Substitutions in a nanobody against a catechol 2,3-dioxygenase-like enzyme

The target was an actinomycete enzyme of the catechol 2,3-dioxygenase-like lactoylglutathione lyase family: MQVTGITANLSVPDIGAARDFYVDYLGLSVEAFNMGWVARYQSPDGQAVVQLVTRDATAPQDSVISIHVGDDIDEAYEEAKKRGFEIVHPLTTEAWGLRRFFVRAPDGNLINVTSHKDA

The starting nanobody was: QVQLAESGGGLVQAGGSLRLSCAASGRDFTIEFMGWFRQAPGKERDFVAGISLGFGRTYYADSVKGRFTITRDNYKNTLYLQMDSLKPEDTAVYYCKGAYYDPRSSRYSEVWGQGTLVTVSS

Both chains are numbered sequentially, without an antibody scheme, and residues are the binder's unless marked as the target's. The site included a hydrophobic patch (target F33, M35, W37 and V38), the loop bearing target W96, and the tail around target H116. All structures and changes in binding were computed, and none was checked by experiment. Each variant was made from, and compared with, the best design so far, called the reference.

1. With Y108->L and S109->P in CDR3, predicted affinity fell sharply, and no reliable complex emerged. Y108 had rested against target F33, R40 and H116, while S109 only grazed the target. Losing the aromatic ring or constraining the backbone with proline could have been responsible.

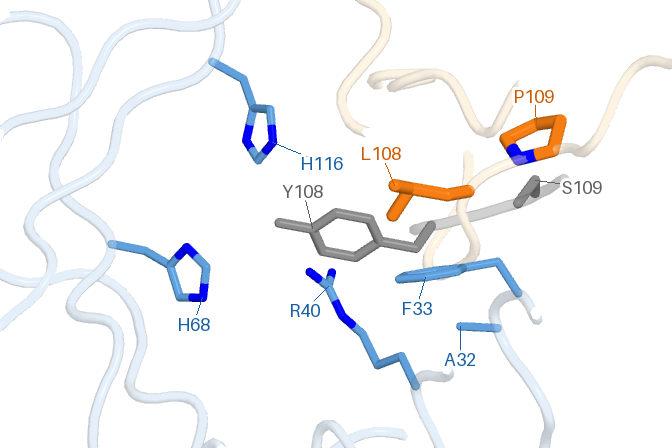
Y108->L and S109->P near target F33, R40 and H116, with old side chains gray, new ones orange and target residues blue. Here and below, any dashes link polar atoms that lie close in one sampled model; the text goes by what most predictions agree on, which may be fewer bonds.

2. T30->L and G35->R in CDR1, with S52->L in CDR2, gave a much lower predicted affinity and an uncertain binding mode. T30 had touched target G97, L98 and H116. G35 and S52 lay near target M35 and W37, respectively, where larger side chains may not have fitted.

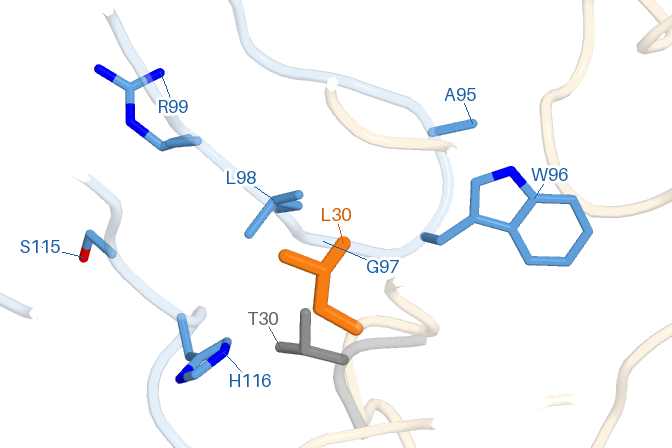
T30->L, laid onto the reference pose, near target G97, L98 and H116.

3. Predicted affinity rose with F33->H in CDR1 and G54->E in CDR2, and this variant became the reference. H33 kept the phenylalanine's contacts with target F33, M35, W37 and V38. Where glycine had offered little, E54 hydrogen-bonded to target Q51 and S66 and, through backbone, to target N112. These bonds were a plausible source of the gain, although neither substitution was tested alone.

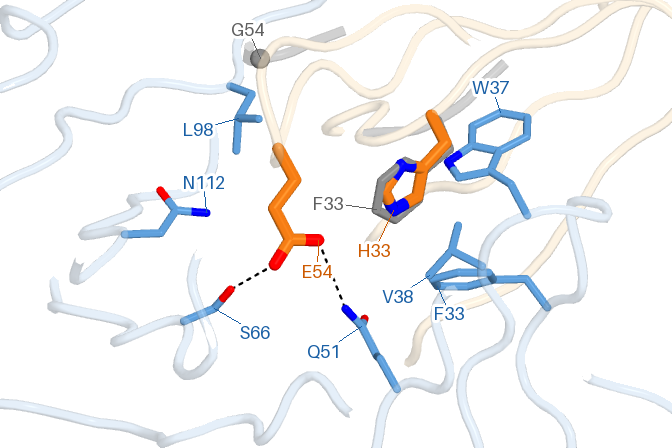
F33->H and G54->E among target F33, W37, V38, Q51, S66 and N112.

4. For E32->Y in CDR1 with G50->F and I51->L in CDR2, predicted affinity was far lower, and the nanobody could not be placed with confidence. E32 had hydrogen-bonded to target H116, and the other two residues skirted target W37. A ring replacing G50 may have crowded that surface.

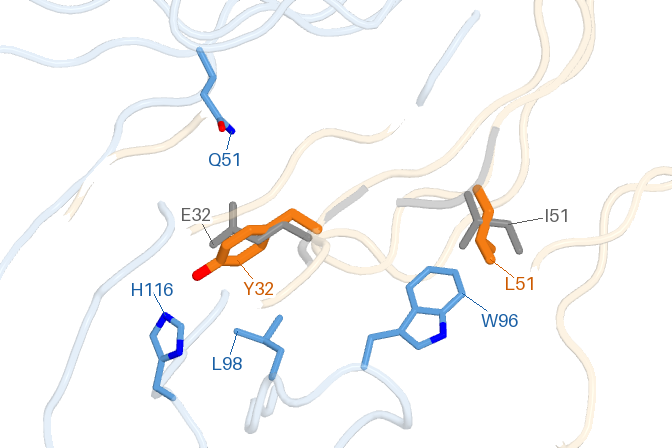
E32->Y and I51->L with target Q51, W96, L98 and H116.

5. F29->I in CDR1 and Y101->N in CDR3 left predicted affinity essentially unchanged, and the reference stood. Position 29 remained marginal to target W96, and N101 touched target H116 as tyrosine had, suggesting that neither ring was essential.

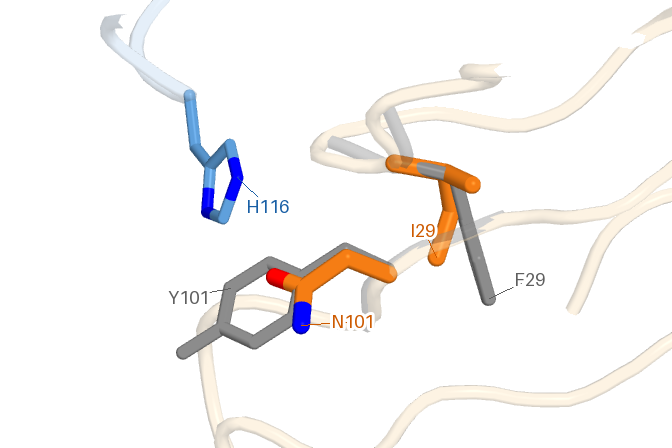
Y101->N and F29->I, shown with target H116.

6. Combining M34->Q in CDR1 with Y101->F and Y108->F lowered predicted affinity greatly. Q34 gave up methionine's contact with target W96, while F101 still met target H116. F108 stayed against target F33 and R40 but, lacking a hydroxyl, lost its hydrogen bond and contact with target H116. That loss, or reduced packing around target W96, may have contributed.

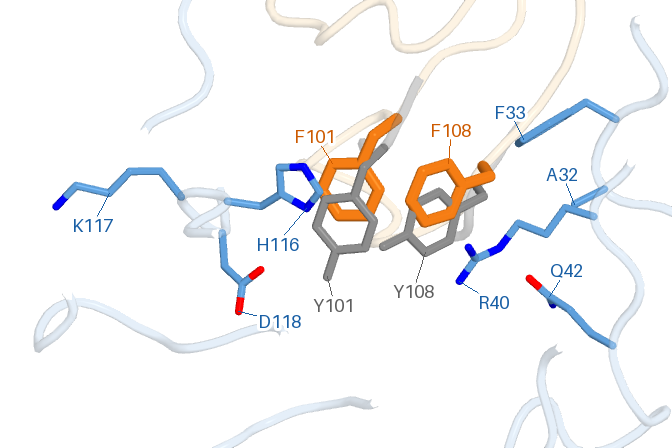
Y108->F and Y101->F near target F33, R40 and H116.

7. After G50->E and E54->D, predicted affinity fell steeply, with no dependable model of the complex. Aspartate, one carbon shorter, might not have reached target Q51 and S66. Alternatively, the charge replacing G50 may have been unwelcome beside target W37.

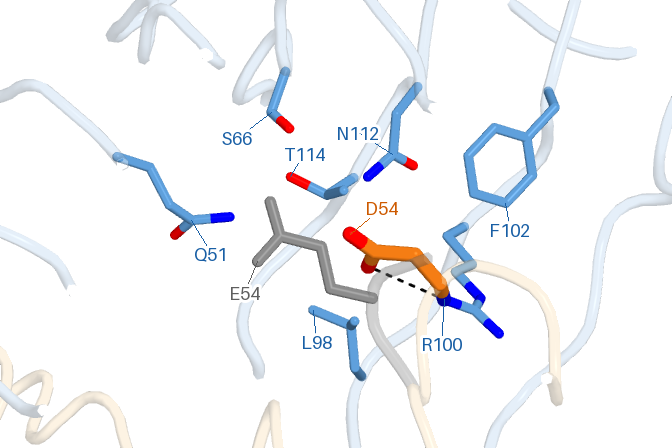
E54->D near target Q51, S66 and N112.

8. Predicted affinity was lower with T30->I and the CDR2 substitution F55->E. I30 lost threonine's hydrogen bond to the target K117 backbone but added contact with target G97. F55 had lain against target N9 and V53, whereas E55 met target F102 and approached target D62, probably bringing the two acids into repulsion.

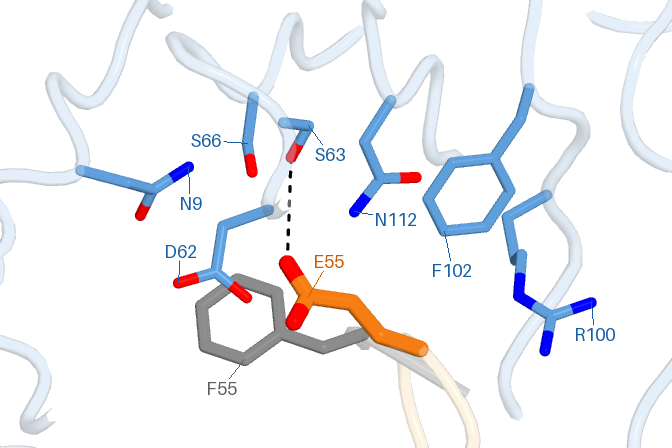
F55->E near target N9, D62 and F102.

9. The variant carrying D28->S in CDR1, E54->A and P103->L in CDR3 also had lower predicted affinity. S28 lost contact with target A119, and L103 shifted from that residue to target H116 and K117. A54 made a backbone hydrogen bond to target R100 but could not bond to target Q51 or S66, a likely cost of removing the carboxylate.

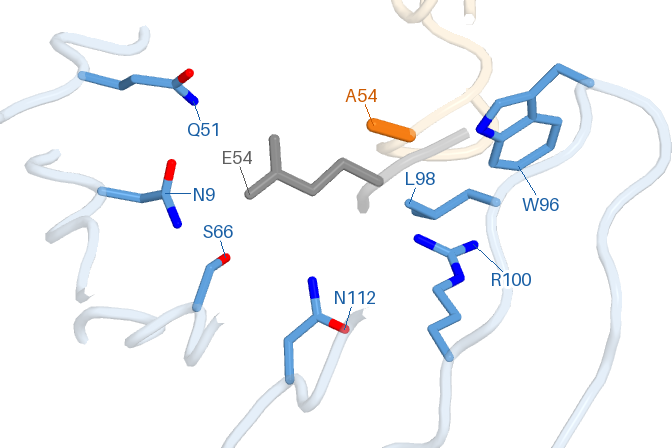
E54->A near target Q51, S66 and R100.

10. When T30->I was paired with S109->G, predicted affinity rose, giving a new reference. I30 again traded the hydrogen bond to target K117 for contact with target G97, while staying against target L98 and H116. G109, like serine, only brushed target A32 and F33. The contacts did not clearly explain the gain, but the result pointed to F55->E as the liability in variant 8.

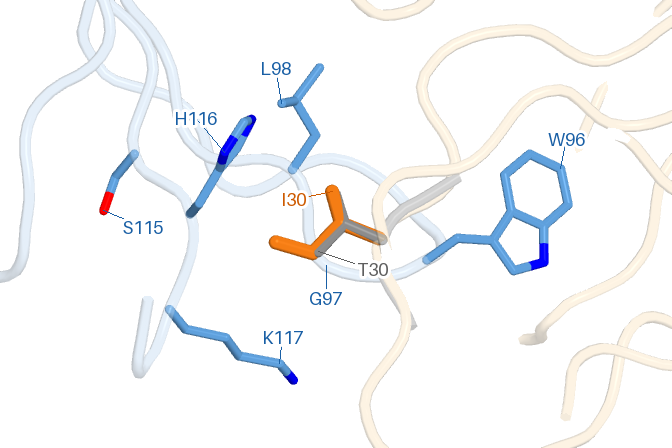
T30->I beside target G97, L98, H116 and K117.

11. E32->Y, M34->Q and P103->L together raised predicted affinity, and all were carried forward. Y32 preserved the hydrogen bond to target H116 and added packing against target W96 and L98, a good match for an aromatic ring with a polar tip. L103 engaged target H116 and A119 more fully than proline had, while Q34 withdrew from target W96. Each substitution had appeared in a poorer variant, so accompanying changes evidently mattered.

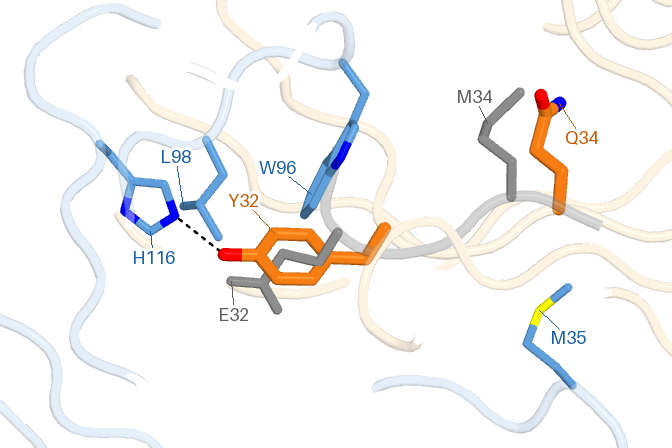
E32->Y and M34->Q near target M35, W96, L98 and H116.

12. With S52->K and Y59->I in CDR2, predicted affinity fell. The small S52 had sat against target W37, which the long lysine only grazed. I59 retained tyrosine's contacts with target W37 and A57, but Y32 lost target W96, and F55 lost target N9 and V38. Lysine may have disturbed the fit nearby.

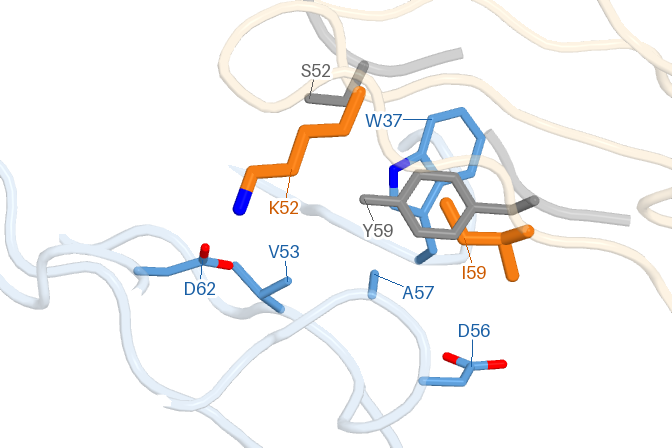
Y59->I and S52->K near target W37, V53, A57 and D62.

13. E54->F, Y108->F and the CDR3 substitution E110->D produced a large fall in predicted affinity. F54 exchanged the hydrogen bond to target Q51 for contact with target L98. F108 kept its partners, and D110 held target F33 and N34 while avoiding the like charge of target E31. The lost bond may have mattered, as may contacts lost by I30 and Y32.

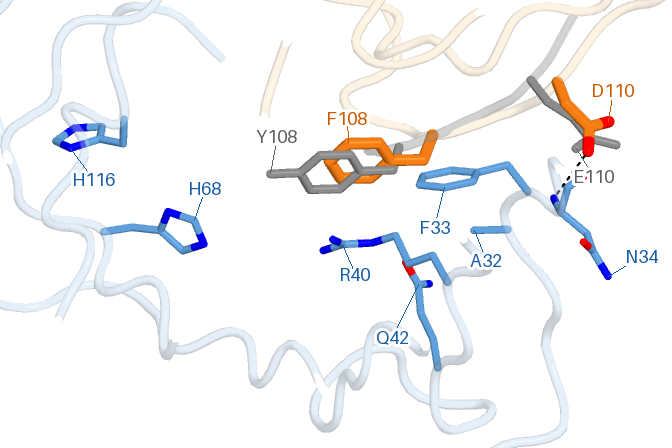
Y108->F and E110->D near target F33, N34 and R40.

14. Predicted affinity was much lower for Y59->L with the CDR3 substitutions A99->M and E110->H. L59 still reached target W37 and A57, and M99 met target F33 and M35 as alanine had, though perhaps with too much bulk. H110 lost glutamate's hydrogen bond to the target N34 backbone, another possible cost.

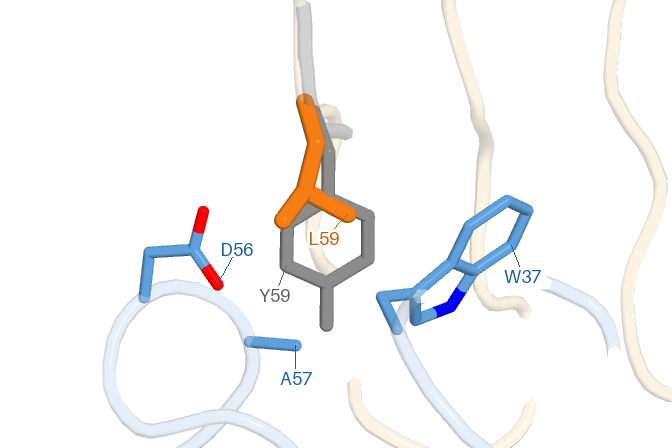
Y59->L beside target W37, D56 and A57.

15. Making I31->G and H33->S in CDR1 sharply lowered predicted affinity. G31 formed a backbone hydrogen bond with target W96, which isoleucine had only brushed, but Y32 lost target W96 and L98. Serine was probably too small to replace the histidine ring against target F33, M35, W37 and V38.

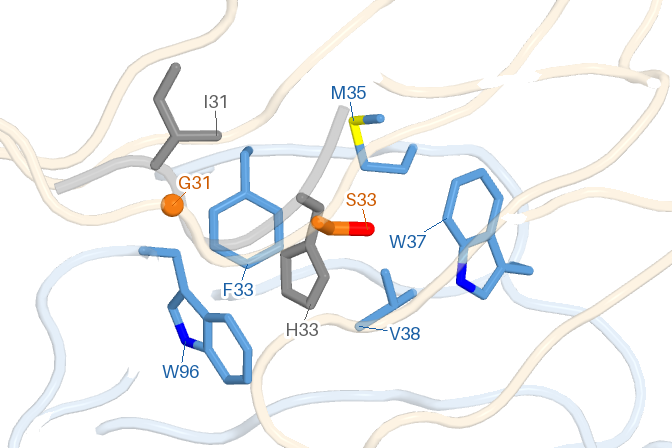
H33->S and I31->G with target F33, M35, W37, V38 and W96.

16. With L53->W in CDR2 and the reversion L103->P, predicted affinity fell far below that of the reference. W53 touched target W96 as leucine had, gaining no new partner for its size. P103 lost hold of target H116 and A119, and I30 also left target A119, suggesting a looser grip on the tail.

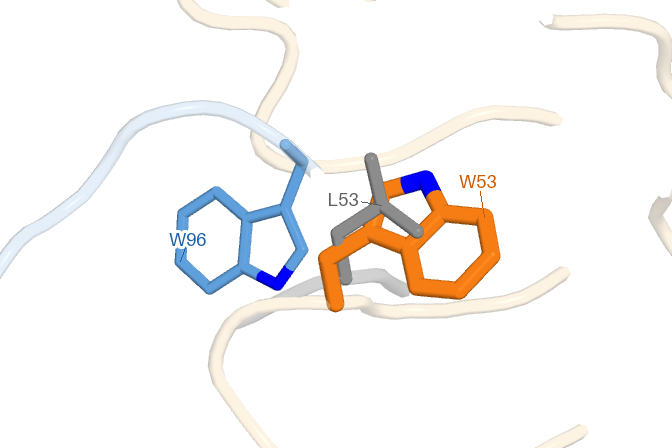
L53->W beside target W96.

17. For G35->L with G98->D and E110->D in CDR3, predicted affinity was much lower, and the binding mode was unresolved. Both glycines had bordered target M35, where added bulk or charge may have been hard to accommodate. D110 had preserved its contacts in variant 13, making the glycine replacements the likelier cause.

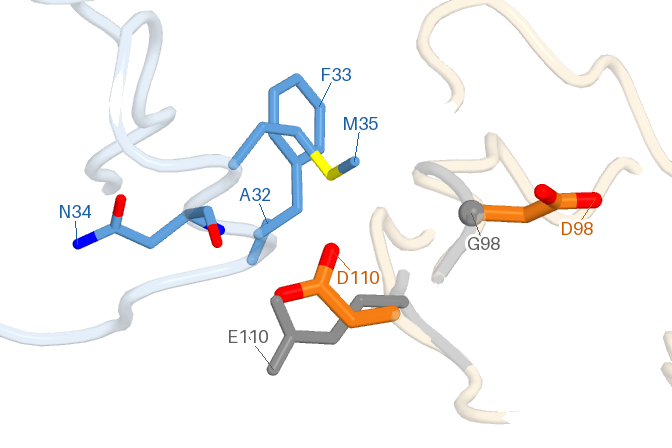
E110->D and G98->D, laid onto the reference pose, near target F33, N34 and M35.

Variant 11 was the best overall, with a confidently modelled interface and a predicted affinity far higher than at the start. It carried T30->I, E32->Y, F33->H, M34->Q, G54->E, P103->L and S109->G.

Its sequence was: QVQLAESGGGLVQAGGSLRLSCAASGRDFIIYHQGWFRQAPGKERDFVAGISLEFGRTYYADSVKGRFTITRDNYKNTLYLQMDSLKPEDTAVYYCKGAYYDLRSSRYGEVWGQGTLVTVSS

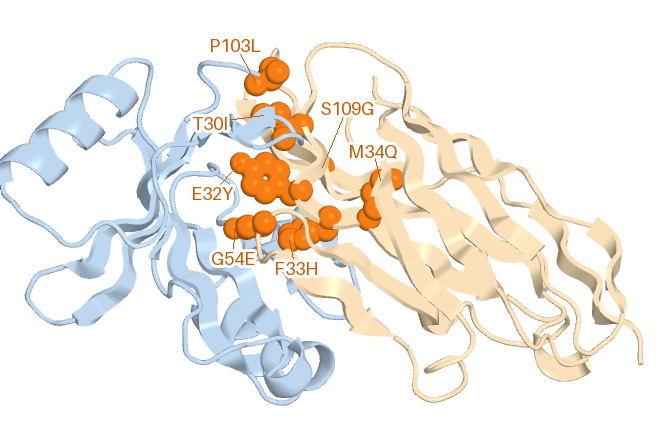
The final complex, with the target pale blue, the binder pale orange and side chains that differ from the start as orange spheres.

The predictions favored covering the target's hydrophobic patch with a ring at position 33, supported by F37, F47, Y59, Y108 and the small S52 and A99. Around target W96 and the tail, they favored nonpolar I30, L53 and L103, with Y32 providing both packing and a hydrogen bond. Polar contacts came from E54 to target Q51, R57 to target D62, and K97 and E110 to the target N34 backbone. Because substitutions were always combined, these preferences remain inferences. The predictions argued against enlarging G35, G50, S52 or G98, shrinking residue 33 to serine, replacing E54 or Y108, and placing an acid at position 55 near target D62.